Q: How can a small helical protein grip a surface where greasy side chains lie among charges and polar loops? That is the problem at this site on a phosphate ABC transporter permease from Aureibaculum, possibly a single domain of it.

The target: MINIYFTFLLTFAISYISHSQITEPEDSWSGTYRMEFLDKPEQNTSPEQWYTIKKIANENSEEIASRYTSDLERWAIIQVVDTTQHEKKLRRFLFSEDHNEYEQFNWTEQHIKGTMKCVDGGNIFICKTTPKTTVSIDNESFYSNSGIFAVVLHHGVFEFYKEPN

The starting minibinder, 81 residues long: MKSILELIEEAKEKSKNQSNTIKGSINIRFMERAISDLEDLLSSGNSSNEDRIDFRMKDLYRAVYGDDDDPLDDFDDDDDD

This is the structural model for those sequences.
């Protein structure tokens, strides 16, 4: 009688442990992305360029961003094909009354509505918006089909397509 | 100190002369952010900001004088003190 009861408890405990192994939280930035040129669509027929974004260790730093927010979450982006490529660190855009990086591009209302989220890497930043949306920067605009775009110093705007996972 | 102010002045001049294209608008915004960050650090008066000021000067220098940049290229080959 006791042996039967003990056996059933062990079986249920094992099953519970197995199920919990598959429930790791997924962050919205990490993944593998294919890059496309927005300004030069003919270059999109060249070898595909793939990038990986991965969550990395939180950074306690004296960076100017750390003075204005307690958000220490960081990601890294790296090109998949070239292992000699250096990682580039990404942080969320600042969004507070005193330091609002979305206002630099007049995206504050989109961010408040939850339709624009960005991470900054210094000379690059990457944003998510609604797919099939026209995005404005000053007097210029571009169309994002995927809703994921990058803005790169000296290089312009790129579209990212995230692989399913 | 003089080189900081000279670089800021050059960035402001380059911003005025950039063409009205999507690339030009982007470059202006990167320069304006770097200038704003430097002005904030300088106005704080905190002497412990010297390393942060030097780092931001390198960012601004890159925005003003950027060469054949790989979009993901990292300039961290610098052996700064």
């Amino acid at each position: 009688m006791i042996n039967i009861y003990f056996t059933f408890l062990l079986t249920f405990a094992i099953s519970y442990i197995s199920h919990s192994q598959i429930t790791e939280p997924e962050d919205s930035w990490s993944g593998t992305y294919r890059m496309e040129f927005l300004d030069k669509p003919e270059q999109n027929t060249s070898p595909e360029q793939w990038y990986t974004i991965k969550k990395i260790a939180n950074e306690n730093s004296e960076e100017i961003a750390s003075r204005y927010t307690s958000d220490l979450e960081r990601w890294a982006i790296i090109q998949v094909v070239d292992t000699t490529q250096h990682e580039k660190k990404l942080r969320r855009f600042l969004f507070s009354e005193d330091h609002n990086e979305y206002e630099q591009f007049n995206w504050t209302e989109q961010h408040i509505k939850g339709t624009m989220k960005c991470v900054d890497g210094g000379n690059i930043f990457i944003c998510k918006t609604t797919p099939k949306t026209t995005v404005s920067i000053d007097n210029e605009s571009f169309y994002s089909n995927s809703g994921i775009f990058a803005v790169v110093l000296h290089h312009g705007v790129f579209e990212f397509y995230k692989e399913p996972n | 100190m003089k080189s900081i102010l000279e670089l800021i002045e050059e960035a402001k001049e380059k911003s005025k002369n950039q063409s009205n294209t999507i690339k030009g608008s982007i470059n202006i915004r990167f320069m304006e952010r770097a200038i704003s960050d430097l002005e904030d650090l300088l106005s704080s008066g905190n002497s412990s900001n010297e390393d942060r000021i030097d780092f931001r000067m390198k960012d601004l220098y890159r925005a003003v004088y950027g060469d054949d940049d790989d979009p993901l290229d990292d300039f961290d080959d610098d052996d700064d003190d």

A: Structures and binding outcomes here are all computed, not measured. The binder starts with helices 2, 3 and 4 against the target, and each variant is compared with the current lead.

Q: Does predicted binding survive R29K with P71I?

A: Yes, and it improves, making this the lead. In helix 2, K29 keeps the salt bridge to target D138 and adds a hydrogen bond to target Q104's backbone. In helix 4, I71 extends proline's packing to target M35 and F158. Either could explain the gain.

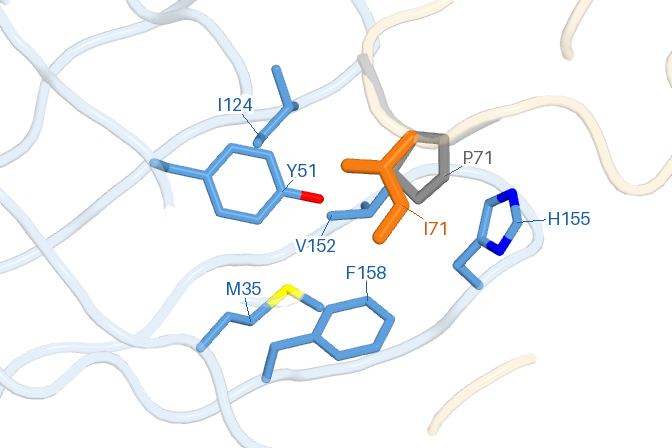
P71I near target M35, V152 and F158, with the old side chain gray, the new one orange and the target blue. Only one of the repeated predictions is pictured each time, with dashes for its possible hydrogen bonds; a bond that most other predictions lack is treated as absent in the text.

Q: Hypothetically, would S25F, D40E, S44D and F75S make binding worse or better?

A: Neither, in the prediction, so the lead stays. F25 lies against target D138, N139 and E140, but binder N27 loses target H154, perhaps offsetting that. The other three positions had only glancing contacts.

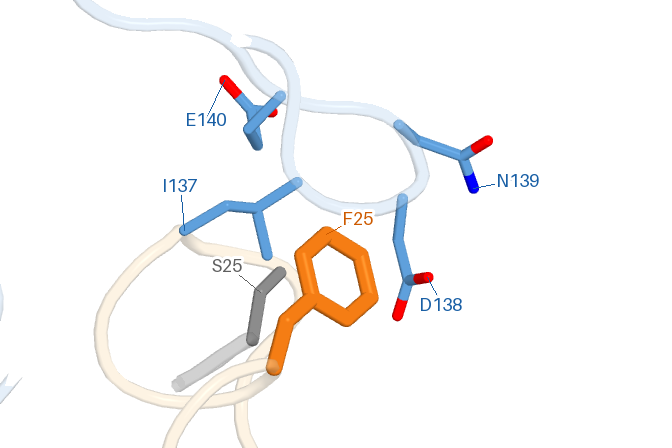
S25F beside target D138, N139 and E140.

Q: In brief, what is the predicted consequence of F30Q?

A: A large decline, with no reliable placement of the binder. Its F30, in helix 2, rested on target N123, F125, V151, V152 and L153. A polar amide probably cannot replace a ring on that mostly hydrophobic patch.

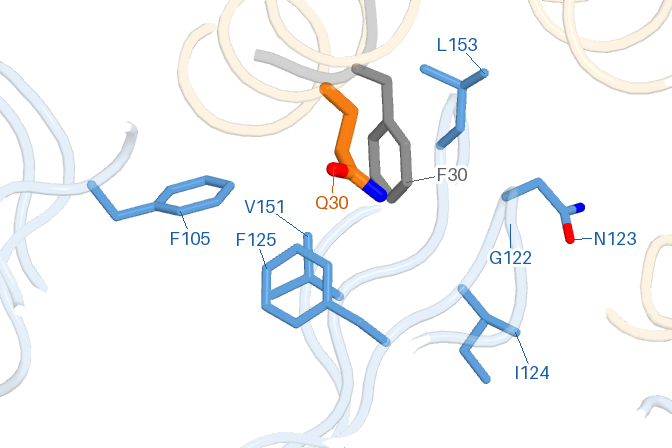
F30Q near target F125, V151 and L153.

Q: Does modelled binding hold up under the loop substitutions D67P and D81N?

A: Yes, about unchanged, and neither is kept. P67 sits closer against target H154, while position 81 finds no lasting partner with either side chain.

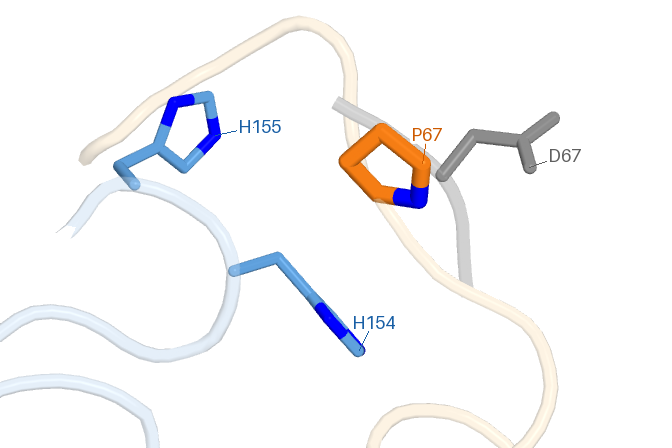
D67P beside target H154 and H155.

Q: Would N20F with R62G be expected to help or hurt?

A: Hurt. Loop residue 20 only grazes target E140 either way. In helix 3, G62 keeps the backbone hydrogen bond to target H154 but loses arginine's packing on target N123. Glycine may also loosen the helix.

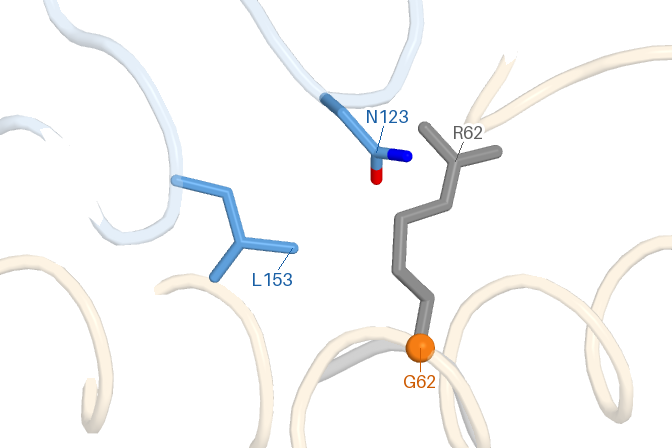
R62G near target N123 and L153.

Q: What is the short forecast for I26Q, D70N, I71F and L72M?

A: A steep decline, with no trustworthy complex. Binder I26 lay on target V151, G156 and V157, I71 reached target M35 and F158, and L72 met target Y51 and I77. Three hydrophobic contacts change together, so none can be singled out.

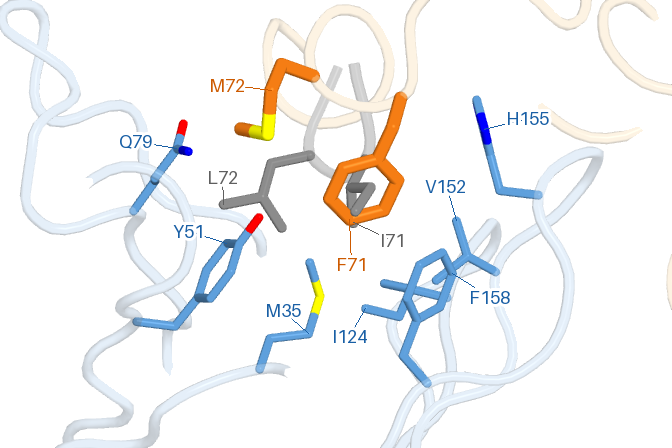
I71F and L72M near target M35, Y51, V152 and F158.

Q: Does predicted binding survive S25I?

A: Yes, and it improves, giving a new lead. Serine only brushed the target, whereas isoleucine presses against target D138 and E140, plausibly covering their carbon portions. Binder R33 also gains a salt bridge to target E101.

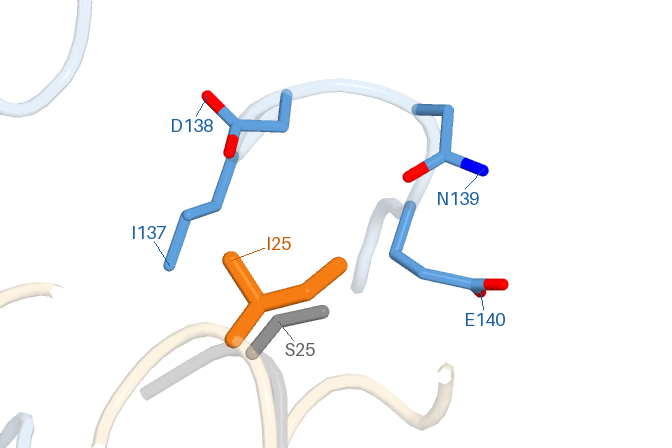
S25I beside target I137, D138 and E140.

Q: Would D74V with D81N make modelled binding worse or better?

A: Better, and both carry forward. Neither aspartate had a steady partner. The binder shifts, V74 packs on target N123 and V152, and N81 forms a backbone hydrogen bond to target R91. Since D81N made no contact earlier, it may depend on V74 or the new pose.

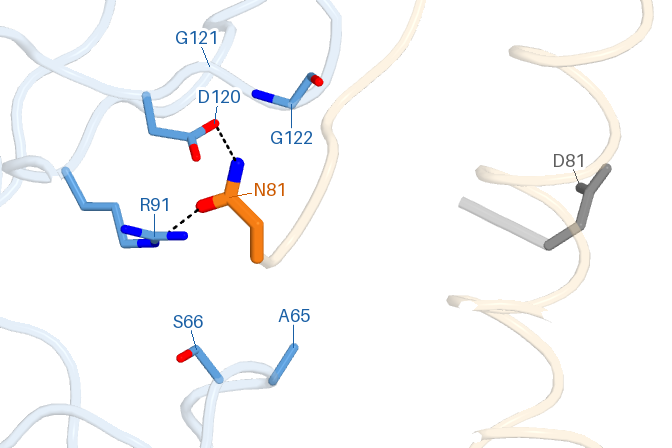
D81N near target R91, D120 and G122, with the old binder laid onto the new pose.

Q: What is predicted for I22M, L41M, R62K and N81D?

A: Decline. M22 adds target I137 to its neighbors, M41 stays off the interface, and K62 keeps its backbone bond. The clearest loss is at 81, where aspartate no longer holds target R91 and G122, though that effect is not isolated.

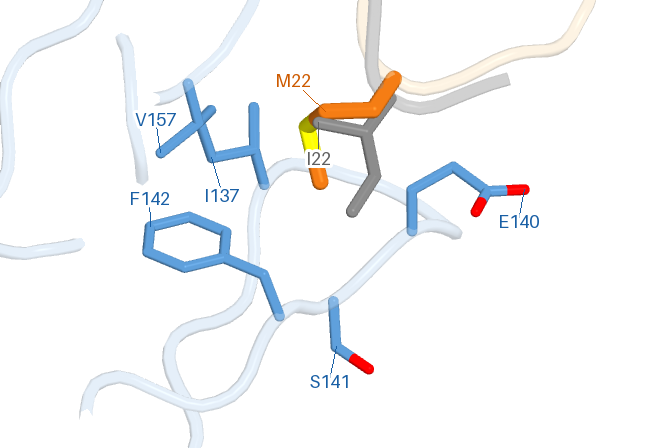
I22M near target I137, F142 and V157.

Q: Is binding expected to withstand K23I, I26K, F30W and R33I?

A: No, it weakens greatly, and the pose becomes uncertain. On helix 2, K23 lay along target H154 to G156, I26 and F30 covered hydrophobic strands, and R33 paired with target E101 and D120. Burying a charge, enlarging a ring or losing salt bridges could each contribute.

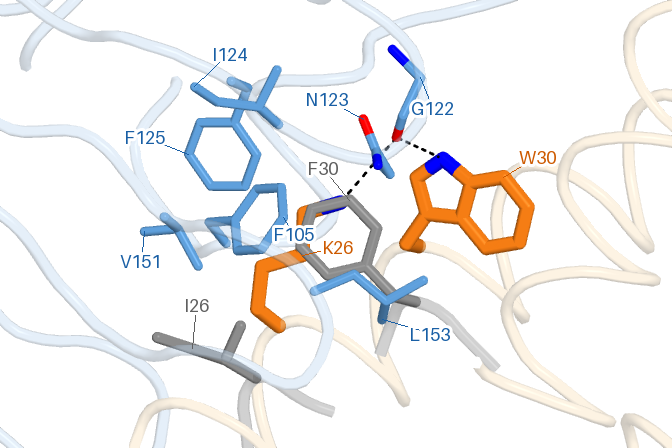
F30W and I26K near target F125, V151 and L153.

Q: Would F30K with G66S be predicted to bind worse or better?

A: Worse. The binder shifts, and K30 reaches target D120 and F105 but abandons target F125, V151 and V152. Loop residue 66 loses its backbone bond to target H154. As with F30Q, the lost ring looks costly, even with a new salt bridge.

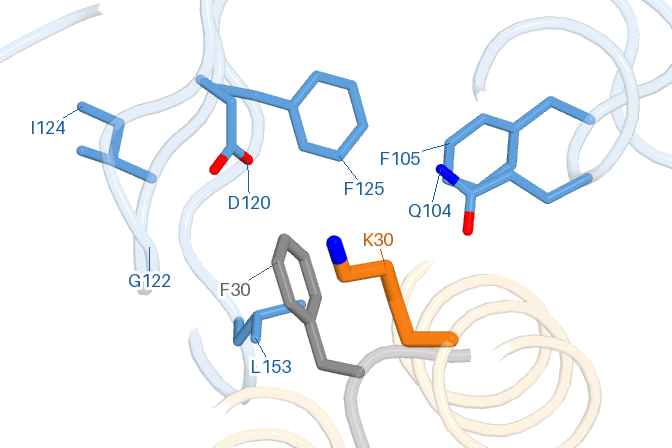
F30K near target F105, D120, F125 and L153.

Q: Briefly, what is the computed effect of D40E, A63S, F75I and D76F?

A: Improvement, and all four enter the lead. E40 bridges to target R67, and S63 adds a backbone bond to target H154. In helix 4, I75 moves to target I124, while F76 takes over target Y51 and I77 from the old F75 and also meets I78, Q79, H86 and K88. That broad contact is suggestive, but the credit is shared.

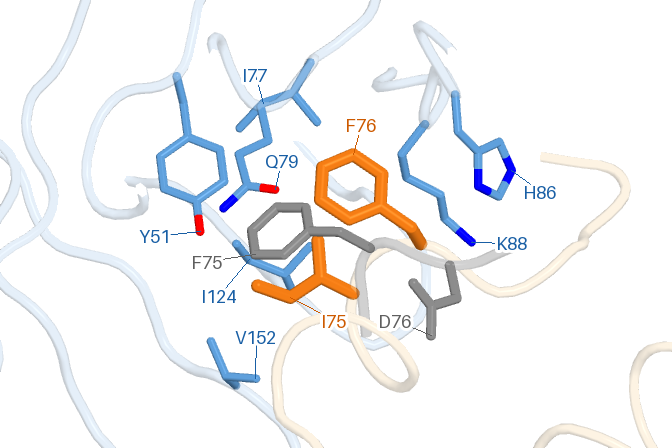
D76F and F75I near target Y51, I77, H86 and I124.

Q: Does predicted binding survive K14Q, I71W, I75T and N81D?

A: No, it weakens sharply. The pose shifts, with W71 leaving target V152, H155 and F158 for Y51, I77 and I124. Tryptophan may be too bulky for isoleucine's place, but T75 and D81 also lose their contacts. Position 14 was marginal already.

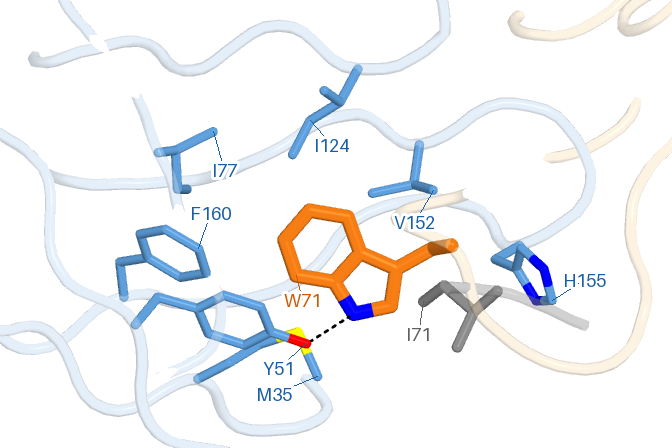
I71W near target Y51, I77, I124 and V152.

Q: Hypothetically, would D37E with D67P be worse or better?

A: Much worse, by prediction. In helix 2, D37 formed a salt bridge with target R67, whereas the longer E37 merely skims target H99. Binder R62 and D69 lose backbone bonds too. D67P seemed harmless earlier, which points toward D37E, but that was on a different lead.

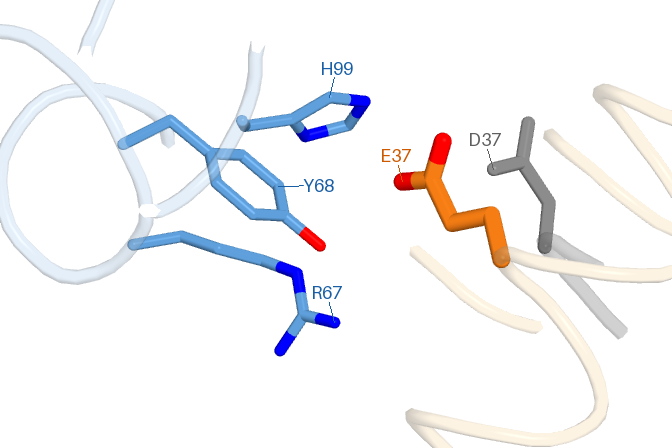
D37E near target R67, Y68 and H99.

Q: What verdict describes the prediction for E40L, R52M, F76T and N81Q?

A: Decline. L40 trades the salt bridge with target R67 for packing on target Y68. M52 lets go of target I64 and A65, Q81 loses its hydrogen bonds, and the smaller T76 retains only target Y51 and I78. Any of these losses could matter.

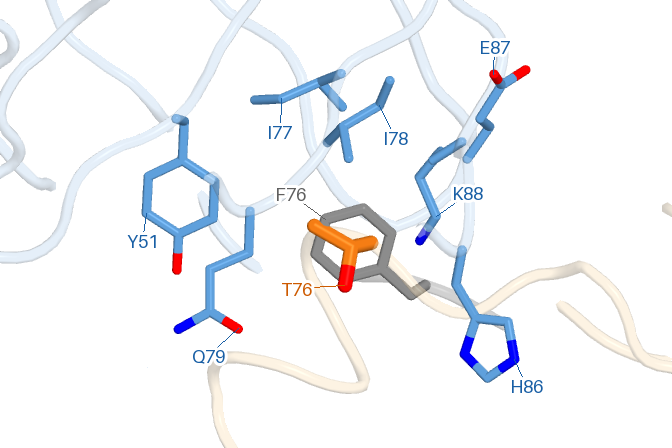
F76T near target Y51, I78 and H86.

Q: Does modelled binding stay intact with D69R?

A: No, it weakens. This loop residue keeps its backbone bond to target H155, so its own contacts do not explain the drop. The charge reversal may act indirectly, since binder R33 loses target E101 and binder R62 loses target L153 and H154.

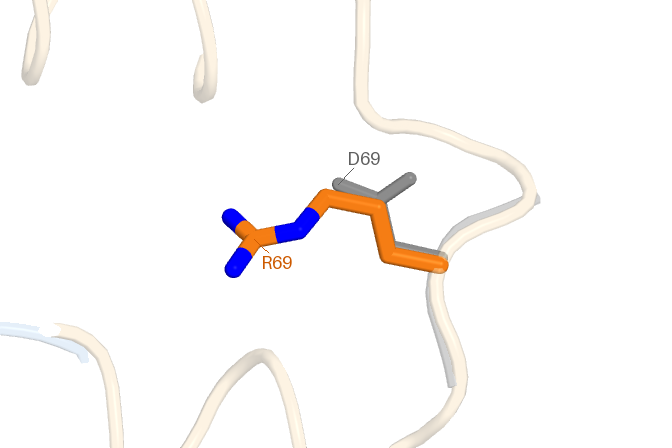
D69R, with no target residue close enough to be drawn.

Q: Would N27F with L41M be expected to bind worse or better?

A: Worse. F27 still touches target H154, but a phenyl ring cannot make asparagine's hydrogen bond to that backbone. With position 41 off the interface, this is a plausible cause.

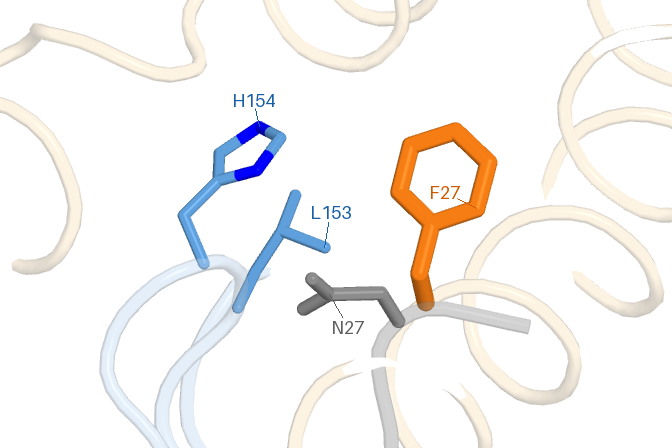
N27F beside target L153 and H154.

Q: What is computed for T21S, I25L, R62K and N81D?

A: Decline. Position 21 remains peripheral. L25 keeps only target E140, losing I137 and D138, while K62 leaves target L153. D81 drops the hydrogen bonds to target K89, R91 and D120, perhaps because it lacks asparagine's side-chain donor. No single cause is isolated.

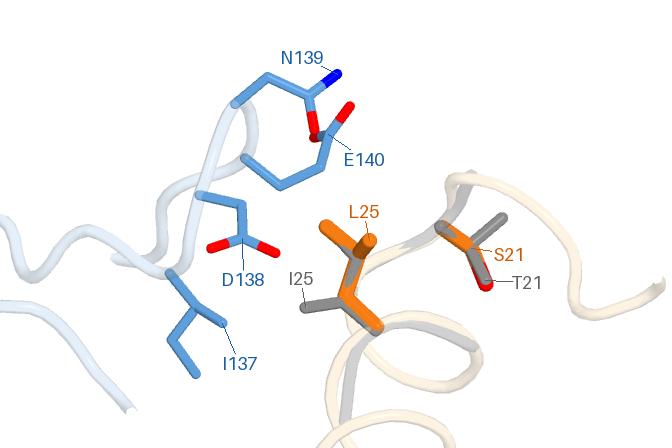
I25L and T21S near target I137, D138 and E140.

Q: Which design comes out best?

A: The one carrying D40E, A63S, F75I and D76F on top of R29K, P71I, S25I, D74V and D81N. It is predicted to bind far better than the start, with a confidently modelled interface.

Its sequence: MKSILELIEEAKEKSKNQSNTIKGIINIKFMERAISDLEELLSSGNSSNEDRIDFRMKDLYRSVYGDDDDILDVIFDDDDN

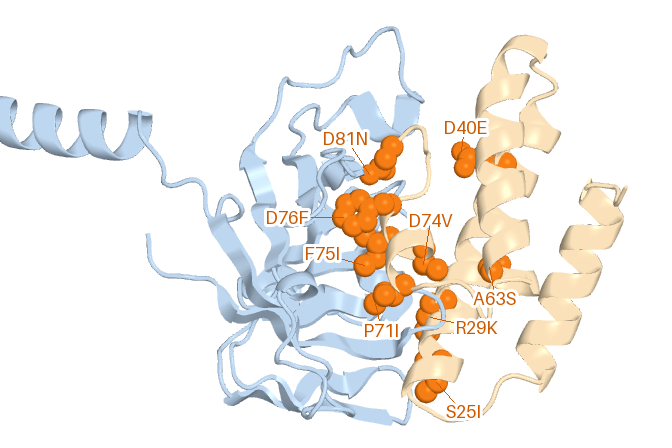
The final complex, with the target pale blue, the binder pale orange and side chains that differ from the start as orange spheres.

Q: What does this target want from a binder?

A: The predictions favor two hydrophobic contact regions edged with polar partners. Helix 2 supplies F30 against target F125, V151 and L153, supported by I26 and I25. Helix 4 supplies I71 against target V152 and F158, V74 and I75 near target N123 and I124, and an aromatic F76 over target Y51 and I77.

Around these, they favor binder K29 and R33 facing the target's acids, and D37 and E40 facing target R67. Binder N27, R62, S63 and D69 hydrogen-bond to target H154 or H155, while N81 holds the region around target R91.

They disfavor glutamine at 30 and arginine at 69. Less certainly, because other substitutions came along, they disfavor polar residues at 26, lysine or tryptophan at 30, aromatics at 71, a longer acid at 37, and replacing R62 or N81.